Q: The target is the DprA winged helix domain-containing protein from Mycobacterium sp. 1245111.1.

Target sequence: MAGSRRTGCAKQGEPMSTSANGDELGAQVLNLLQAKDQPLGSILRALAAQGVSRAVASNTIDTLIHQGRIVVTDQRRVQLVRNQPAEAAG

Starting minibinder: SNSAFIYPLPRRSASVLMAIFRRIDRYLEEYGTTDGLKAVARRIAERKMKEHGVTSPRSRKLIMEMVDDYLEIIQ

Co-folded model of the target and the binder:
């Protein structure tokens, strides 16, 4: 009743609106990279702006690397793998 | 040659890079300081690359550079 204990009470409401996990985060990373190759830090900052922790973002990126969807280039950038682009309009 | 090809880090080496980042993050969580972090991160990277057989000088140099980039991100 006199529950005046503040256990970081404001944290719940803000990151909840962007609590996408797994497939959605991977899609967001791929979406960023479709626009341009970019440094890893740029991707991490973009995800952090959406409330995604660095650990979750790094796991997402590692998953995409393991799946063969993205590569790290010799210019210190992350790039989409286009080993089999769908020939849509040929 | 005439093409602007970008040479990608082999997938295994890129995965090692991400493992290095996770280990750096775990160090920060455990010790709560960035003091000496560059030296610690360098040792983590060298150990991980050795453990996983990342031997190409080009790959090792790129990984070390990207570790430096990562440290700038996490301050």
């Amino acid at each position: 009743m006199a529950g005046s204990r503040r256990t970081g009470c404001a944290k719940q409401g803000e990151p909840m609106s962007t609590s996408a996990n797994g497939d959605e985060l991977g899609a967001q990373v791929l979406n960023l990279l479709q626009a341009k190759d970019q440094p890893l830090g740029s991707i991490l900052r973009a995800l952090a702006a959406q409330g995604v922790s660095r650990a979750v973002a790094s796991n997402t990126i590692d998953t995409l690397i393991h799946q063969g969807r993205i590569v790290v280039t010799d210019q210190r950038r992350v790039q989409l793998v286009r080993n089999q682009p769908a020939e849509a309009a040929g | 040659s005439n093409s602007a090809f970008i040479y990608p880090l082999p997938r295994r080496s890129a995965s090692v890079l991400m493992a290095i980042f996770r280990r750096i993050d775990r160090y920060l969580e455990e010790y709560g300081t960035t003091d000496g972090l560059k030296a610690v991160a360098r040792r983590i990277a060298e150990r991980k690359m050795k453990e996983h057989g990342v031997t190409s000088p080009r790959s090792r140099k790129l990984i070390m550079e990207m570790v430096d980039d990562y440290l700038e991100i996490i301050q």

A: Every structure and change in binding described here is predicted, not measured.

Q: What does I74V do, near the end of the binder's third helix?

A: It is predicted to stabilize the complex and becomes the incumbent. Valine is one carbon smaller than isoleucine and still rests against target R54, so the contacts do not explain the gain.

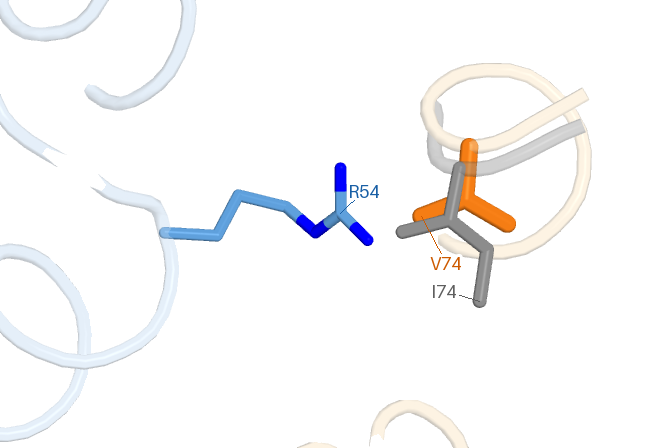
I74V beside target R54, with the old side chain gray, the new one orange and target residues blue. Each close-up shows one of several predicted models, with close polar atoms joined by dashes; the description keeps to bonds found in a majority of the models.

Q: What about I6N/M18K?

A: Predicted affinity is far lower, and the variant has no reliable placement on the target. Binder I6, in the opening loop, lay against target T73, while M18, in the first helix, covered target S58, I61, D62 and I65. Putting a charge against those isoleucines is probably costly, though neither change is isolated.

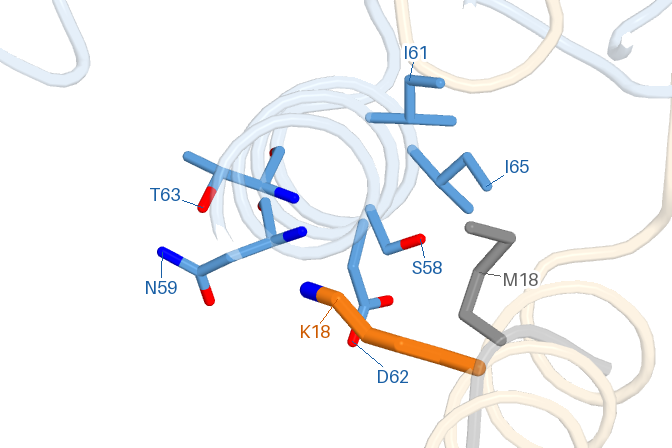
M18K, laid onto the earlier pose, near target S58, I61, D62 and I65.

Q: And R11Q/K38R/Y70H?

A: The predicted effect is positive, and all three enter the incumbent. In the first helix, Q11 keeps arginine's contacts with target I65 and H66 and adds hydrogen bonds to their backbone, which plausibly suits an amide near a helix end. H70 only grazes target L44 and R54, losing tyrosine's hydrogen bond to R54, and position 38 has no lasting contact either way. Binder A14, M18 and R22 gain contacts with target V72, L40 and S58, respectively. No single change can take the credit.

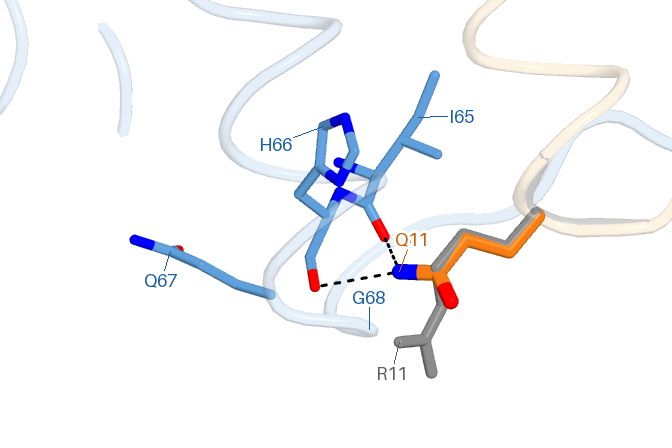
R11Q with target I65, H66, Q67 and G68.

Q: How does P8I fare, in the opening loop?

A: Predicted affinity is essentially unchanged, so proline stays. Both side chains lie against V71 on a target strand, suggesting that the ring is not essential.

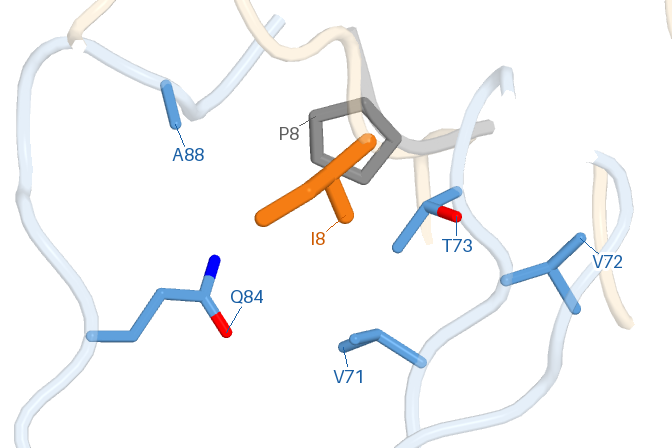
P8I with target V71, V72 and T73.

Q: What comes of N2Y/P8V/A14I?

A: The trio is predicted to destabilize the complex strongly. Position 2 stays off the target, V8 still meets target V71, and I14 meets target I65 and V72 as alanine did. Binder E65 gains a salt bridge to target R76, but M18 loses target L40 and I65. The bulkier I14, one helical turn away, may crowd the methionine out.

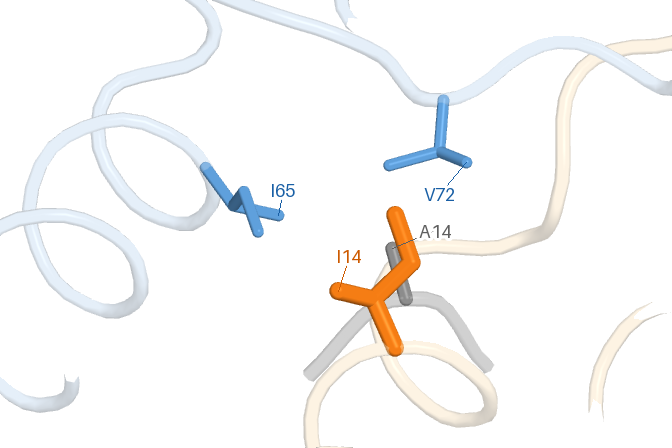
A14I with target I65 and V72.

Q: What happens with A14P/M66F/V74K?

A: The predicted effect is strongly negative, with no dependable binding arrangement. Binder A14 touched target I65 and V72, M66 touched target L40, V72 and R76, and V74 touched target R54. Proline could distort the first helix, phenylalanine might not fit where flexible methionine did, and lysine could repel R54.

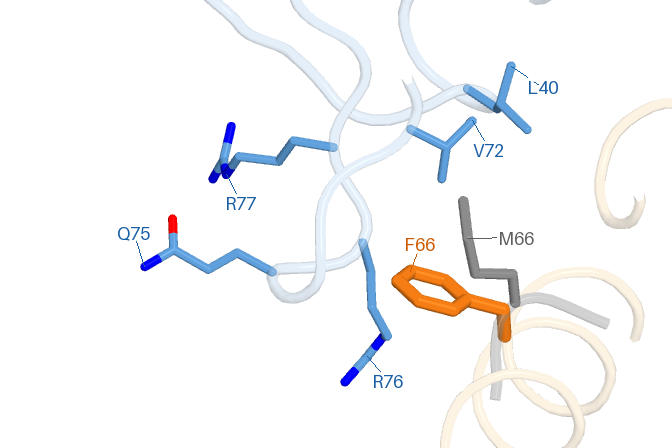
M66F, laid onto the earlier pose, near target L40, V72 and R76.

Q: And N2L/R22W/E65Q?

A: Predicted affinity is much lower. In the first helix, R22 touched target S58, hydrogen-bonded to N59 and formed a salt bridge with D62; tryptophan reaches only target A55. Binder D25 also loses its salt bridge to target R54. Position 2 stays uninvolved and Q65 still meets target R76, so the lost polar links are the likeliest cause.

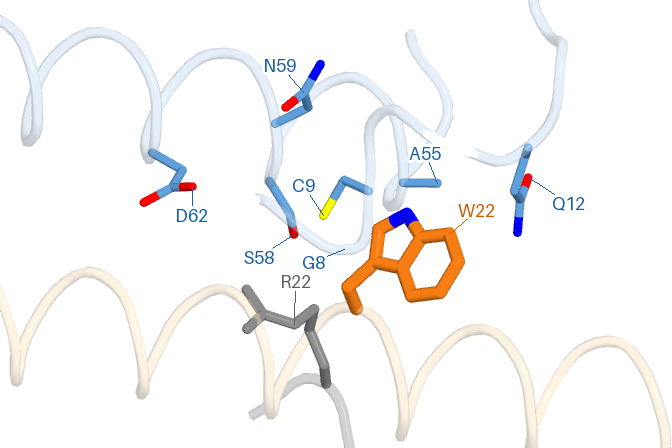
R22W with target A55, S58, N59 and D62.

Q: What does Y7F do, in the opening loop?

A: The predicted effect is neutral, and tyrosine is retained. It only brushed target T73 and D74, whereas phenylalanine lies against D74 and makes a backbone hydrogen bond with it. That bond needs no particular side chain, and the starting design had it with tyrosine.

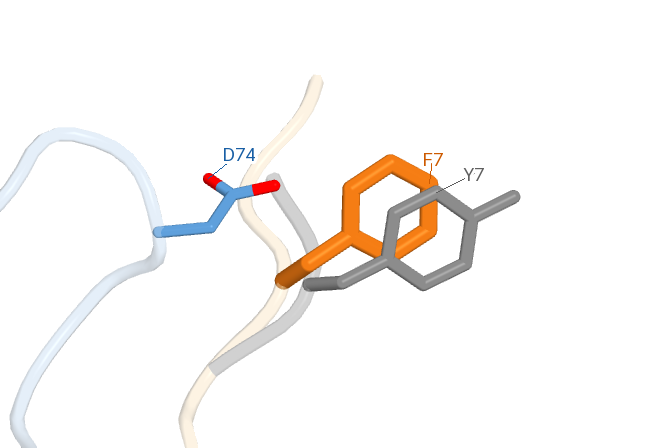
Y7F beside target D74.

Q: How about L9I/L17W?

A: The pair is predicted to destabilize the complex greatly. I9 keeps leucine's side-chain contact and backbone hydrogen bond with target V72. In the first helix, W17 presses against target L40 and V72, which leucine hardly reached. Binder E65 and D69 engage target R76 more, but A14, S15 and M18 lose their links to target V72, D62 and L40, respectively. The large ring may be displacing its neighbors.

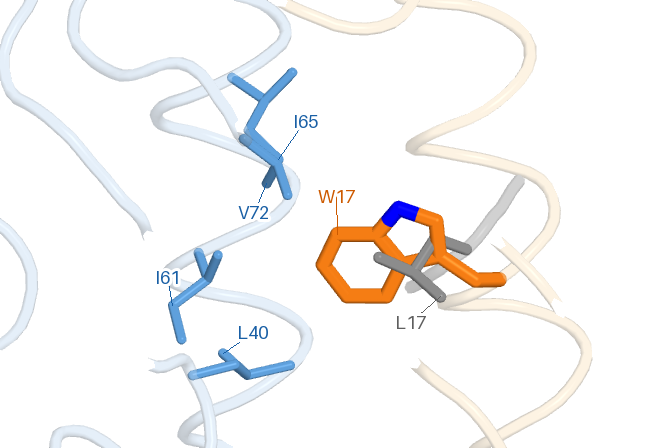
L17W with target L40, I61, I65 and V72.

Q: What about I6Y/P8I/D25L?

A: Predicted affinity is far lower, and the model finds no convincing way to dock it. Binder I6 and P8 lay against target T73 and V71, and D25 paired with target R54. Since P8I alone was tolerated, suspicion falls on the larger ring at 6 or the lost charge at 25.

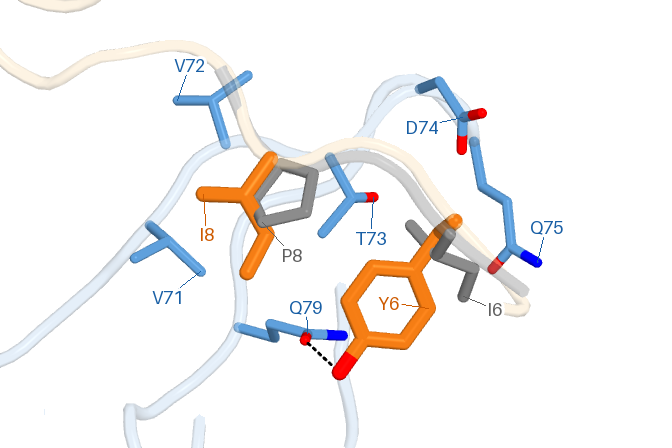
I6Y/P8I with target V71, V72, T73 and D74.

Q: And F21V/I73L?

A: Predicted affinity is higher, making this the incumbent. In the third helix, isoleucine touched only target G41, while leucine also reaches L44 and R45. In the first helix, V21 merely skims target L40 and S58, where phenylalanine sat against L40; binder M66 loses L40 too. Leucine's more distant branch may fit the target helix better, but the changes are not separated.

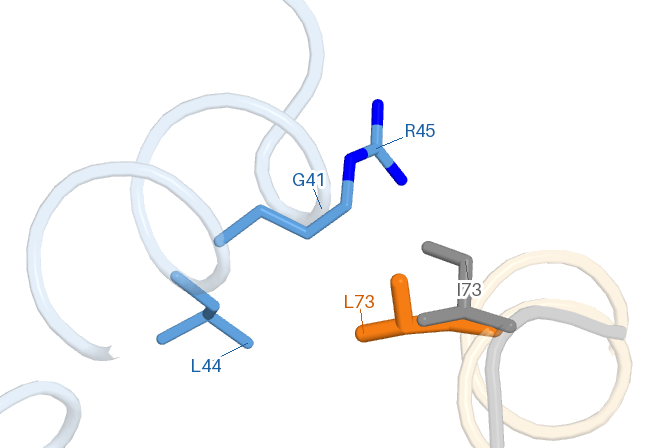
I73L with target G41, L44 and R45.

Q: What is the effect of R22Q/M66E?

A: The predicted effect is sharply negative. Q22 keeps target S58 but loses the salt bridge to target D62. E66 gives up methionine's close contacts with target V72 and R76, only grazing L40 and R76. Binder L62 gains target T73, while L73 loses target R45. Despite the nearby arginine, position 66 seems to prefer a nonpolar chain, though either change could be responsible.

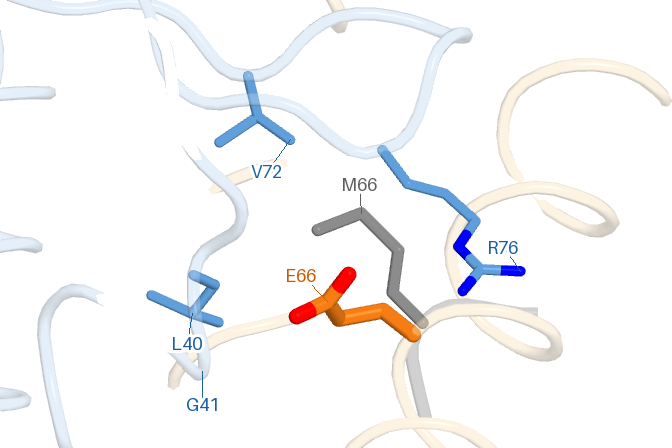
M66E with target L40, G41, V72 and R76.

Q: What does D25L do alone, in the first helix?

A: It is predicted to destabilize the complex severely. Leucine touches target R54 and A55 but cannot replace aspartate's salt bridge to R54. Binder L73 also loses target R45, and new contacts from I6 and Q11 do not compensate. The charge pair appears important, and its loss may also account for the I6Y/P8I/D25L result.

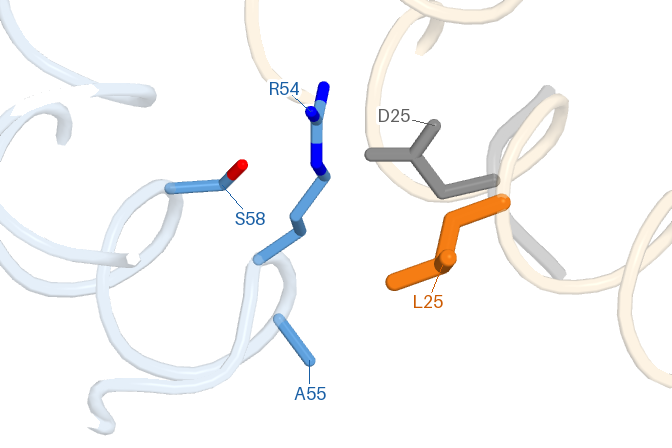
D25L with target R54, A55 and S58.

Q: And D69Y, in the third helix?

A: Predicted affinity is much lower. Tyrosine keeps contact with target R76 and adds P39, but aspartate's salt bridge to R76 disappears. This arginine apparently favors an opposite charge over extra surface.

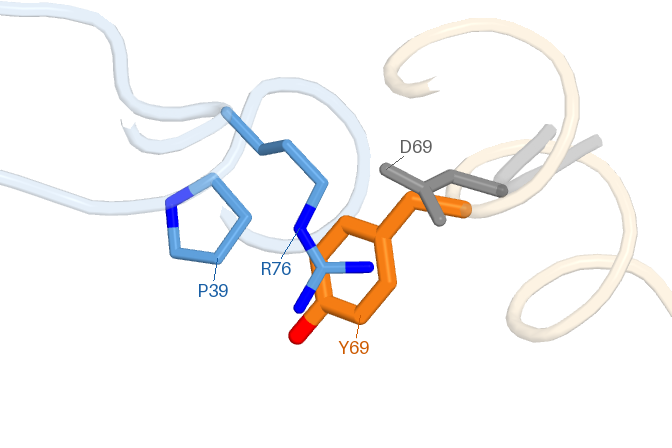
D69Y with target P39 and R76.

Q: How does I6V/Q11F fare?

A: The predicted effect is negative. V6 still meets target T73, and F11 still rests on target I65 and H66, but its ring cannot hydrogen-bond to their backbone. That is the probable cost, although the smaller valine may contribute.

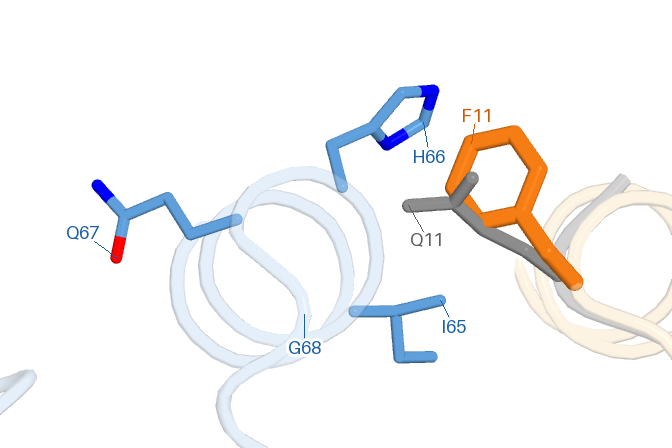
Q11F with target I65, H66, Q67 and G68.

Q: What about M18I/R22F/L28K, all in the first helix?

A: Together they are predicted to destabilize the complex. I18 keeps methionine's contacts except target D62. F22 lies against target R54, A55 and S58, with no salt bridge to D62, and K28 loses leucine's faint contact with R54. Binder V21 gains target L40, while L73 loses target R45. Leaving D62 unpaired is again a plausible cost, but this drop is milder than in the other trials replacing R22, so that cannot be the whole story.

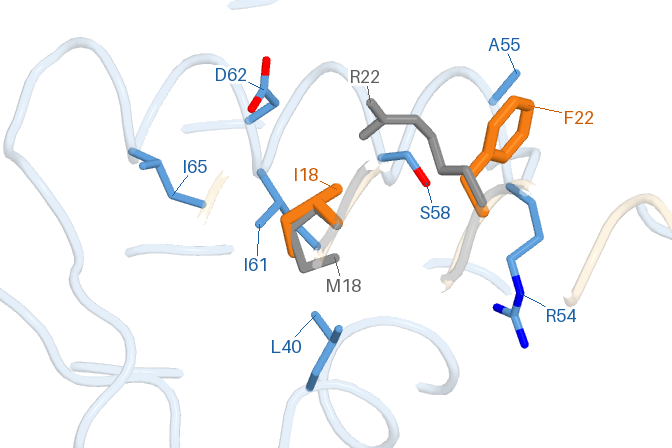
M18I/R22F with target L40, R54, S58, D62 and I65, the old binder laid onto the new pose.

Q: And E65S, in the third helix?

A: Predicted affinity is about the same, and glutamate stays. It lay against target R76, which serine scarcely reaches. That contact seems dispensable, perhaps because binder D69 already supplies the salt bridge.

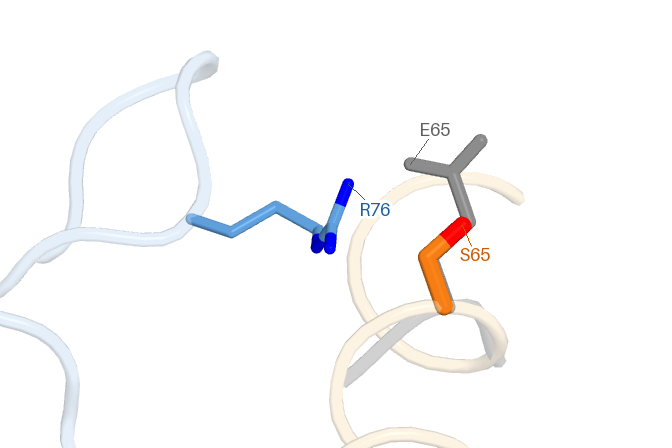
E65S beside target R76.

Q: Which design is best overall?

A: The incumbent, carrying R11Q/F21V/K38R/Y70H/I73L/I74V. Its predicted affinity is far higher than the starting design's, and its interface is modelled with confidence.

Final sequence: SNSAFIYPLPQRSASVLMAIVRRIDRYLEEYGTTDGLRAVARRIAERKMKEHGVTSPRSRKLIMEMVDDHLELVQ

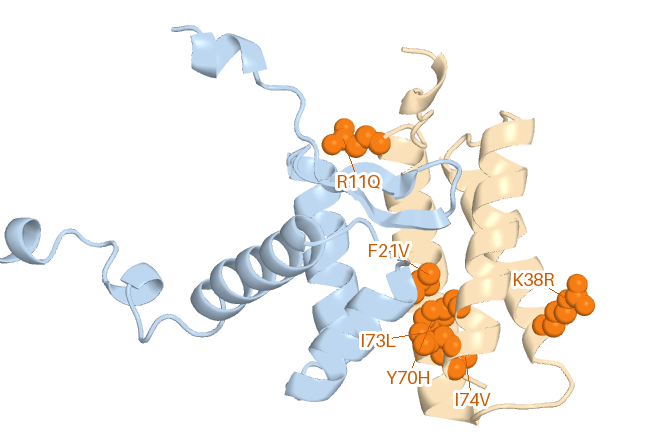
The final complex, target pale blue and binder pale orange, with side chains that differ from the start as orange spheres.

Q: What does this target want from a binder?

A: The predictions favor nonpolar contacts flanked by charge pairs. The clearest evidence is for aspartates at binder positions 25 and 69, facing target R54 and R76. Arginine at 22, facing target D62, is supported only by combined changes.

So are the nonpolar choices: methionine at 18 against target L40, I61 and I65, methionine at 66 against target V72, a small residue at 14, and leucine at 73 against target G41, L44 and R45. Glutamine at 11 appears useful for bonding to the backbone of target I65 and H66, while the backbone of binder residues 7 and 9 pairs with target D74 and V72.

Positions 7, 8 and 65 tolerate the replacements tried, and valine is favored over isoleucine at 74. The predictions argue against trading salt bridges for hydrophobic surface and, more tentatively, against charge at 18 or 66 and bulk at 14 or 17.